Side-Chain Chemistry of a Minibinder for a CopY Family Repressor

How does a small protein cover a surface where oily side chains lie among charged ones? Burying hydrocarbon is generally favorable, but taking water away from a charge is costly unless a partner replaces it. This is the problem posed by the largely helical site on our target, a CopY family transcriptional repressor from Bacillota.

The target sequence is: MNDKIKRLGDAELEMMLVIWDTSEPVTSNYILERLHGRRGWALSTLMTALARLAAKGFVYCDRTTRTNLYSALISAEEYKAKESRSILEKLYGNSLQNLVTSLYDSHTINDADLSELQKLIEKIERRKNNHA

The starting binder, 89 residues long, is: SDEEEERIIFGFLDSYSDSDVRLIKLIVRLAMALGDMMGVPMTRKQKRDVKKRVAYYAASFIRNGFEAEEVLFYSMRLGRMVLEEVRNQ

Predicted starting complex, target first:
Amino acid sequence: MNDKIKRLGDAELEMMLVIWDTSEPVTSNYILERLHGRRGWALSTLMTALARLAAKGFVYCDRTTRTNLYSALISAEEYKAKESRSILEKLYGNSLQNLVTSLYDSHTINDADLSELQKLIEKIERRKNNHA
Amino acid sequence: SDEEEERIIFGFLDSYSDSDVRLIKLIVRLAMALGDMMGVPMTRKQKRDVKKRVAYYAASFIRNGFEAEEVLFYSMRLGRMVLEEVRNQ
């Protein structure tokens, strides 16, 4: 667990964004409301996902209050440092490059957009290929 | 109106730097293009929702200290999740 953090699914990452955006411990309802209301999730579904995050070591659940309070055990800084090495090595760069090229060819993005996106994609590729 | 729509989607970014706003808007355009390529039919309201969520995620990654290339990578990952949710409705 200490050498490499466990993987976050997409919904779990979204939940961590909500938790990382606060400086105070938060309730499950607070998190549910901030999943942008798109959730048809029951509170029980969210609680199950929070339990998984806790089991993975990402959140702490304080049960000493009437309502459980959740806070981050792994900071955003820690996550990006550890996850960046793992996920950037796996790559989305070719898929992203192909998408950007397709959008440029269809005139959906302009030359300045293309140039900026290509620089960012190159940084992703360089991190992946940098032996680190 | 187009101006009102722009305000609804990006109005929360008034405190962000010009370069951050440009990156966020670029990511939103890229996510919408991804939805088109995935063949996800969307109403005007659904398009607004996708744009708002993607902008919010990108802004959140910026606020949490992620570099621009990381913001692009993670925001597109969550944008794909949002598009899949719309497709499955």

Binder helices 2, 3 and 4 face the target. Each trial alters the template, meaning the best design so far, and every change is to a binder residue. All structures and effects on binding described here come from computation rather than experiment.

Problem 1. In helix 4, binder L72 rests against target L96, L117 and L120, and binder L78 against target D10 and L13. What happens with L72T and L78I together?

Solution. The pair is expected to reduce affinity. No reliable binding arrangement emerges, so contacts cannot explain the result. Both new residues branch close to the backbone, which may suit a helix less well, but neither can be blamed alone.

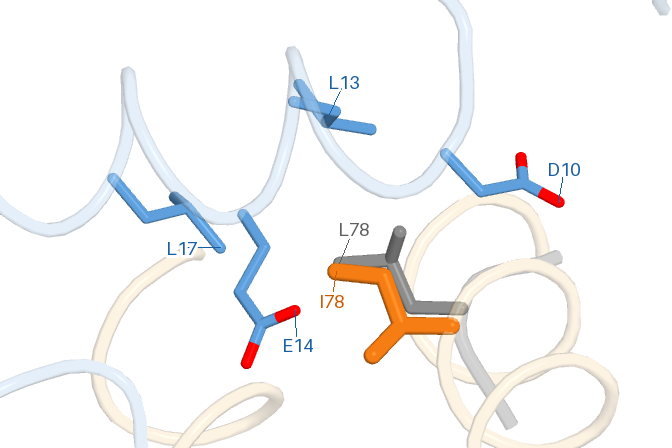
L78I beside target D10, L13, E14 and L17, with the old side chain gray, the new one orange and target residues blue. These views use one predicted model apiece and draw its polar contacts as dashes; the text follows the consensus of the predictions, so the two can differ.

Problem 2. Binder E70, in helix 4, forms salt bridges with target K80 and R127. What does E70S do?

Solution. Predicted binding is essentially unchanged, and the template stays. Serine keeps no steady hold on the target, while binder N64 gains contact with target W20. Perhaps the bridges earn little more than they cost in displaced water.

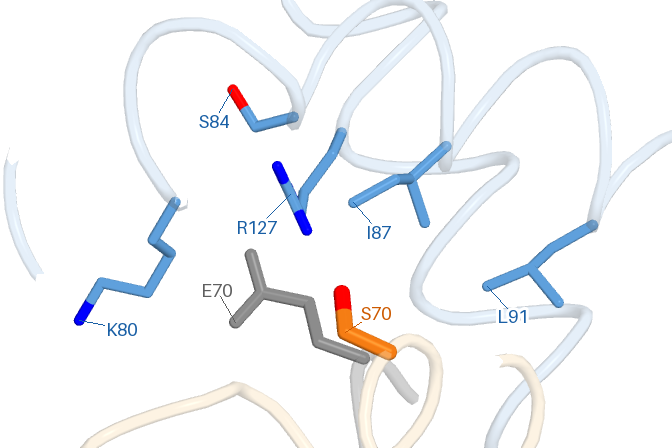
E70S with target K80, S84 and R127.

Problem 3. Return to binder L78, lying against target D10 and L13. How does L78K fare?

Solution. It is predicted to bind worse, and the complex cannot be modelled with confidence. Lysine could in principle pair with target D10, but leucine's uncharged shape may matter more.

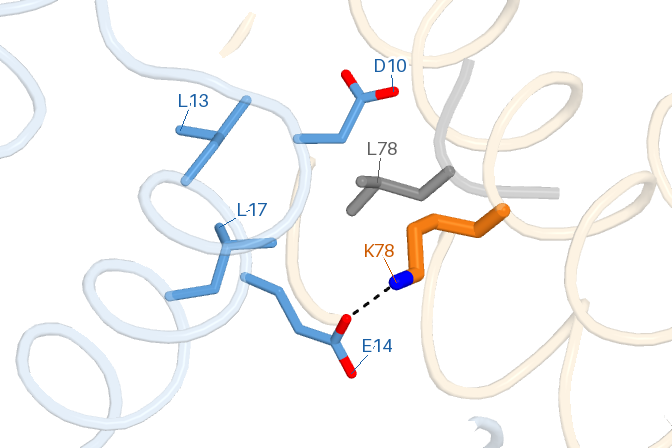
L78K near target D10, L13, E14 and L17.

Problem 4. Binder E69, in helix 4, touches target L120, K123 and I124 and pairs with target R127. What follows from shortening it by one carbon, E69D?

Solution. A predicted gain follows, and D69 enters the template. Aspartate leaves target I124 but bridges to both K123 and R127, and binder E67 also pairs with target K123. The shorter acid probably sits better between the two positive charges.

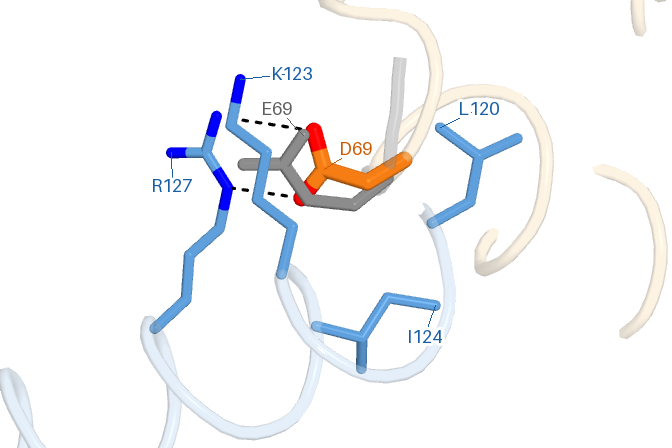
E69D among target L120, K123, I124 and R127.

Problem 5. In helix 2, binder R29 pairs with target D113 and hydrogen bonds to the backbone of target T108. What do you expect of R29K?

Solution. It is expected to enhance affinity and is carried forward. Lysine gives up the salt bridge, but keeps the hydrogen bond and settles against target T108, while binder L72 gains contact with target L96. A closer fit to the target loop may outweigh the lost charge pair.

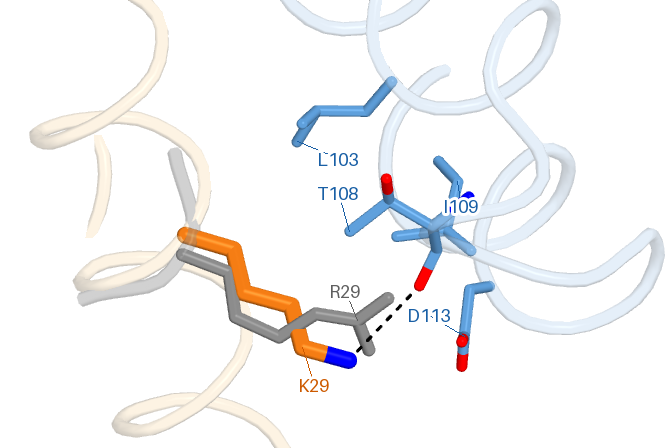
R29K with target L103, T108, I109 and D113.

Problem 6. Binder D69 now touches target L120 and bridges to target K123 and R127. What does the uncharged D69M bring?

Solution. It brings a large predicted loss. Methionine lies against target I124 and R127 but can form neither bridge, and helix 2 loses contacts with target L99 and V100. This basic patch appears to favor an acid at position 69.

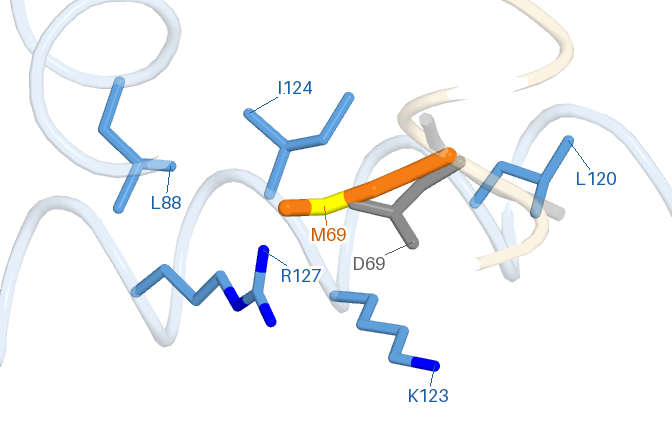
D69M near target L120, K123, I124 and R127.

Problem 7. Binder L30, in helix 2, nestles among target L99, V100, L103 and L117. How does the site respond to L30Y?

Solution. The variant is predicted to bind far worse. Tyrosine leaves target L99 and L103, reaches I109 and hydrogen bonds to the backbone of D113, and the binder shifts position. The ring is probably too bulky for the space that leucine fills.

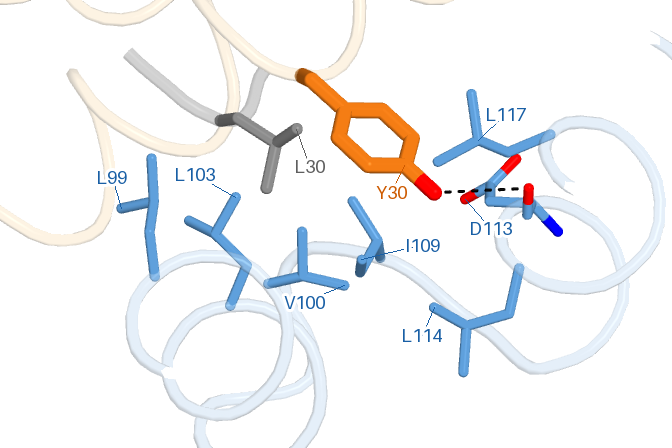
L30Y among target L99, V100, L103, I109, D113 and L117.

Problem 8. In helix 3, binder Y57 lies against target E14 and hydrogen bonds to it. What about Y57K?

Solution. This change is expected to reduce affinity. Lysine forms a salt bridge with target E14, but binder R53 loses its own bridge to that residue. The two positive side chains may simply compete for one partner.

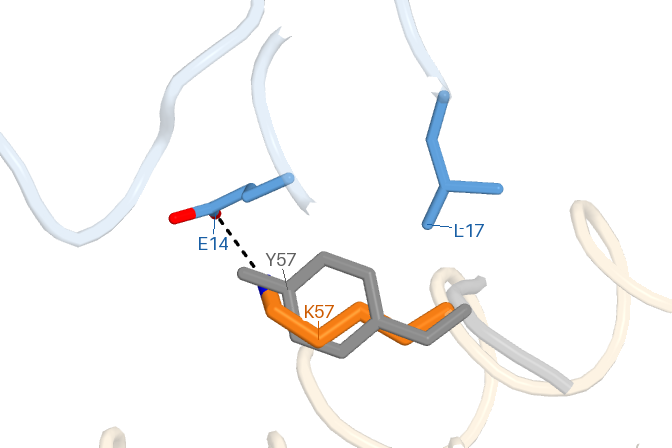
Y57K beside target E14 and L17.

Problem 9. Binder S60 and N64, in helix 3, touch target L17 and W20 respectively, and both hydrogen bond to target D21. What comes of S60Y with N64H?

Solution. The result is a predicted loss. Tyrosine meets target L17 and D21, histidine meets target W20 and A76, and both hydrogen bonds disappear. Covering an acid while removing its partners is a plausible cost, though the two changes cannot be separated.

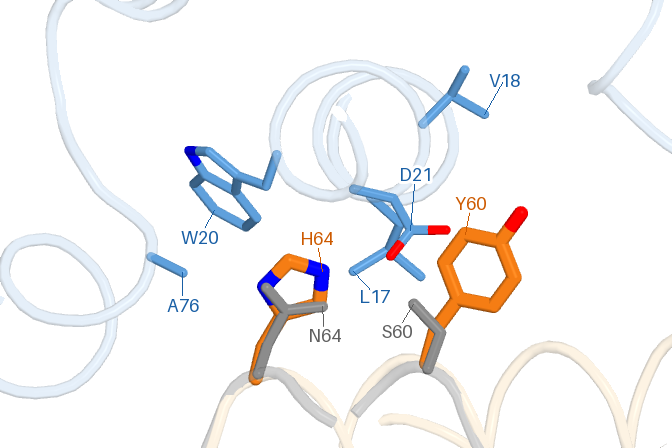
S60Y and N64H with target L17, W20, D21 and A76.

Problem 10. In helix 4, binder A68 touches target L120, and binder L72 now meets target L96, L120 and I124. What do A68L and L72E do together?

Solution. They are expected to reduce affinity sharply. The new leucine contacts target I124, the glutamate retains only target L96, and helix 2 loses polar links to target T108 and D113. Added bulk, a charge among hydrocarbons, or both could be responsible.

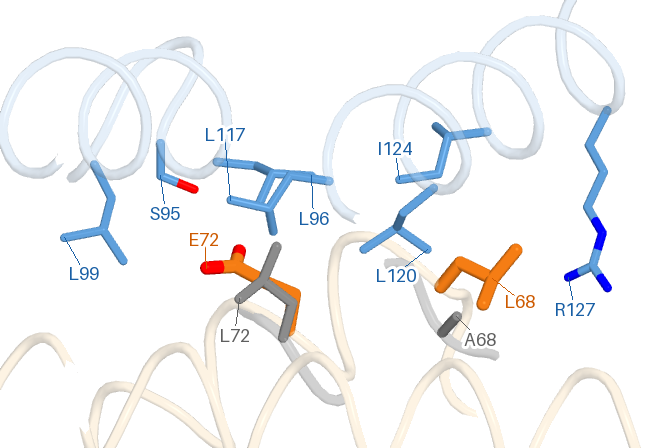
A68L and L72E near target L96, L117, L120 and I124.

Problem 11. Binder Y57 hydrogen bonds to target E14, and binder E70 pairs with target K80 and R127. Where does Y57A with E70W lead?

Solution. It leads to a large predicted loss. Alanine makes no lasting contact, while tryptophan lies across target K80, E83 and R127. Binder D69 loses its bridge to target K123, and binder F73 leaves target E89 and Y92. Since E70S is tolerated, the ring's bulk or the gap at position 57 seems a likelier cause than the missing acid.

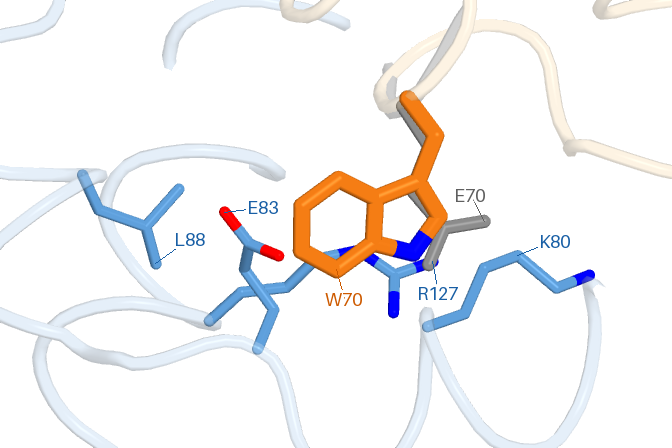
E70W with target K80, E83, L88 and R127.

Problem 12. Binder A68 presents just a methyl group to target L120. What is the effect of A68I?

Solution. The design is predicted to bind much worse. Isoleucine touches target L120 and K123, but over in helix 2, binder R22 loses salt bridges to target D113 and E116. The larger side chain may act as a wedge, gaining contact locally while disturbing the fit nearby.

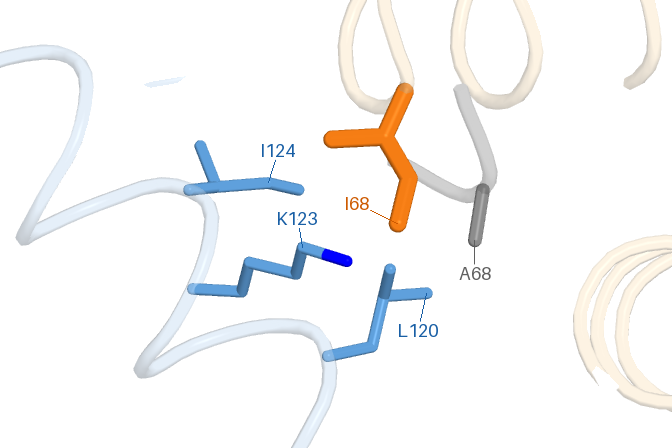
A68I beside target L120, K123 and I124.

Problem 13. Binder N64 touches target W20 and hydrogen bonds to target D21, while binder M81, in helix 4, rests on target D10. How do N64W and M81H fare?

Solution. A large loss is predicted. Tryptophan contacts target W20 and A76, and histidine keeps target D10 while hydrogen bonding to target R38. Binder positions 60 and 64 again lose their bonds to target D21, although binder Y56 gains one. Crowding there is possible, but neither change is isolated.

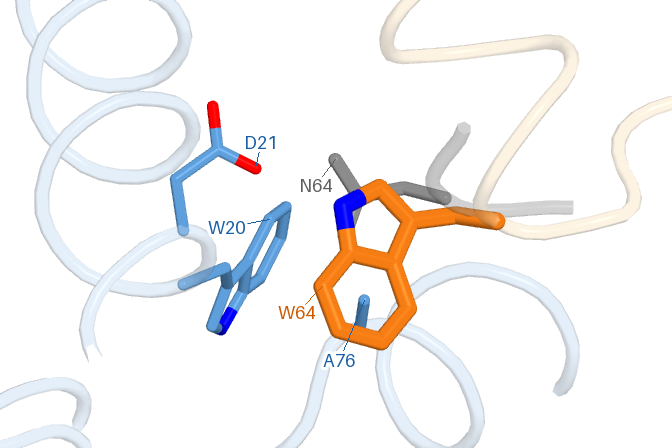
N64W with target W20, D21 and A76.

Problem 14. Binder R22, in helix 2, bridges to target D113 and E116. What happens with R22N?

Solution. Predicted affinity stays about level, and the template keeps arginine. Asparagine only grazes the two acids, so these bridges appear to contribute little. Their disappearance in earlier trials is therefore more likely a symptom of disturbed fit than the cause.

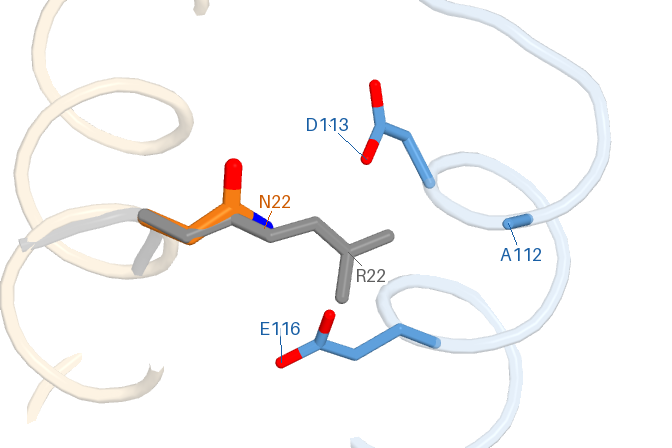
R22N near target A112, D113 and E116.

Problem 15. Binder L72 sits among target L96, L120 and I124. What does L72K do there?

Solution. It is expected to reduce affinity greatly. Lysine holds on to target L120 alone, and binder K29 loses its hydrogen bond to target T108. These nonpolar neighbors probably offer a positive charge nothing to replace water.

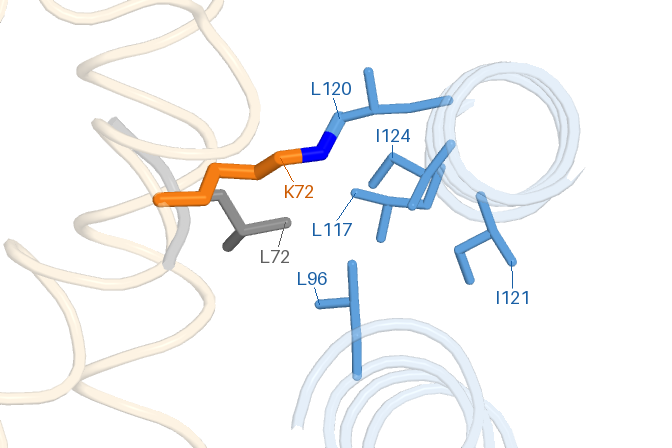
L72K among target L96, L117, L120 and I124.

Problem 16. Take the same leucine, with the same neighbors, and try the opposite charge. How does L72E fare by itself?

Solution. It too is predicted to bind far worse. Glutamate touches target L120 and hydrogen bonds to target Y92, but leaves L96 and I124. With both charges costly, the position seems to need hydrocarbon. This change could account for trial 10, though that does not clear A68L.

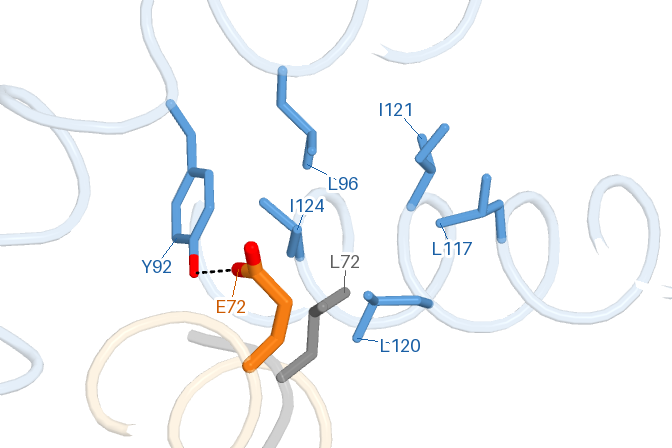
L72E with target Y92, L96, L120 and I124.

Problem 17. Binder F66, in the loop between helices 3 and 4, leans on target A76 and K80. What follows from F66I?

Solution. A predicted loss follows. Isoleucine touches the same residues, yet target K80 loses both its hydrogen bond to the backbone of binder G65 and its bridge to binder E70, which gains one to target R85. The flat ring may help hold loop and lysine in alignment.

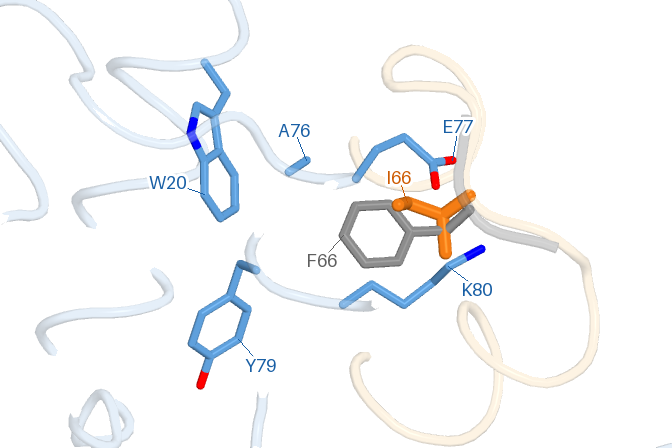
F66I near target W20, A76, Y79 and K80.

Problem 18. Binder A68 contacts target L120, and binder M81 contacts target D10. What do you expect from A68L with M81V?

Solution. The pair gives a large predicted loss. Leucine scarcely reaches target L120, valine stays on target D10, and polar links to target E14 and E83 disappear. Crowding at position 68 would agree with A68I, but the valine may also contribute.

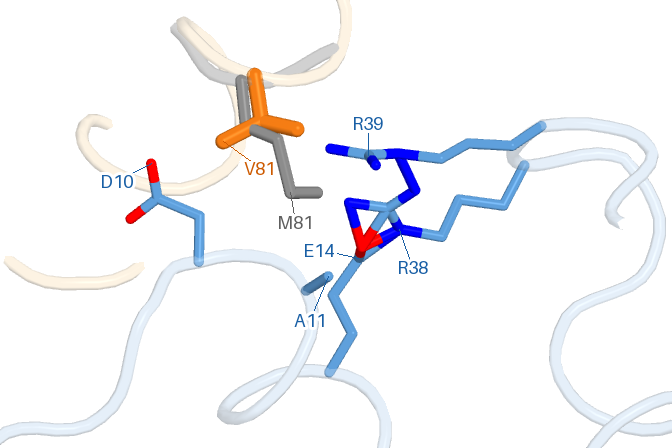
M81V with target D10, A11, E14 and R38.

Problem 19. Binder A33, in helix 2, touches target L103, and binder Y57 rests on and hydrogen bonds to target E14. What comes of A33G with Y57L?

Solution. The design is predicted to bind better, and both changes are kept. Glycine only brushes target L99 and L103, while leucine lies against target E14 without a hydrogen bond. Binder F66 gains target W20, but other contacts lapse, including the bond from binder S60 to target D21. The contacts do not readily explain the gain, and neither change can claim it alone.

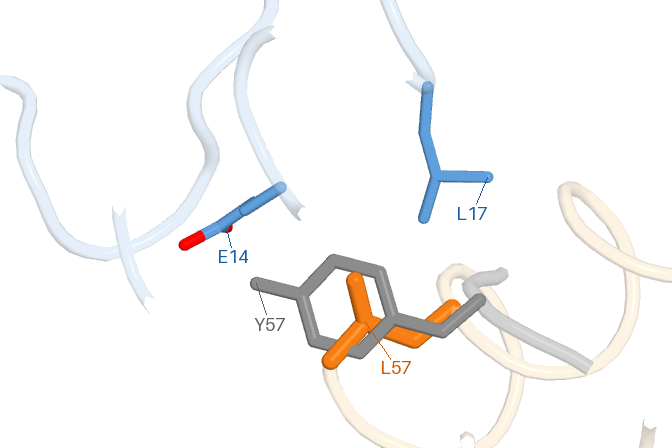
Y57L beside target E14 and L17.

The best design overall thus carries R29K, A33G, Y57L and E69D. Its interface is modelled with confidence, and it is predicted to bind far better than the starting binder.

Its sequence is: SDEEEERIIFGFLDSYSDSDVRLIKLIVKLAMGLGDMMGVPMTRKQKRDVKKRVAYLAASFIRNGFEADEVLFYSMRLGRMVLEEVRNQ

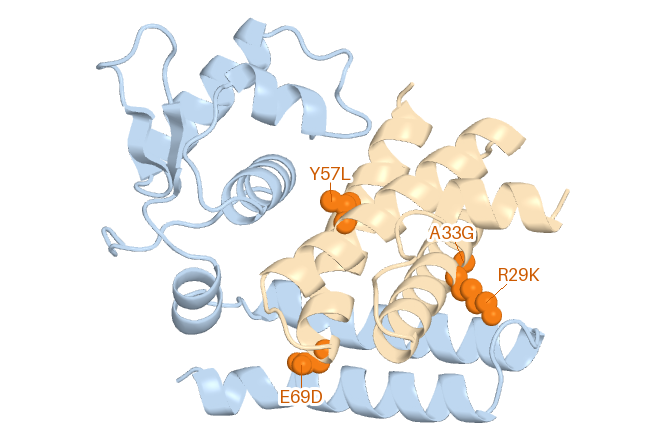
The whole final complex, with the target pale blue, the binder pale orange and side chains that differ from the start as orange spheres.

So what does this target want? The predictions favor leucine at binder positions 30 and 72, facing the target's nonpolar residues from L96 to I124, and probably at 78, against target L13. They favor a small residue at 68, a short acid at 69 for target K123 and R127, lysine at 29 against target T108, and an aromatic ring at 66 beside target K80. With less certainty, because the changes come in pairs, they favor glycine at 33 together with leucine at 57, compact polar residues at 60 and 64, and methionine at 81.

The predictions argue against either charge at binder position 72, lysine at 57 or 78, methionine at 69, and extra bulk at 30 or 68. Salt bridges deserve individual judgment: those from binder positions 22 and 70 appear dispensable, whereas those from 69 appear to matter. Across this site, a new contact seems worth having only when the surrounding fit can accommodate it.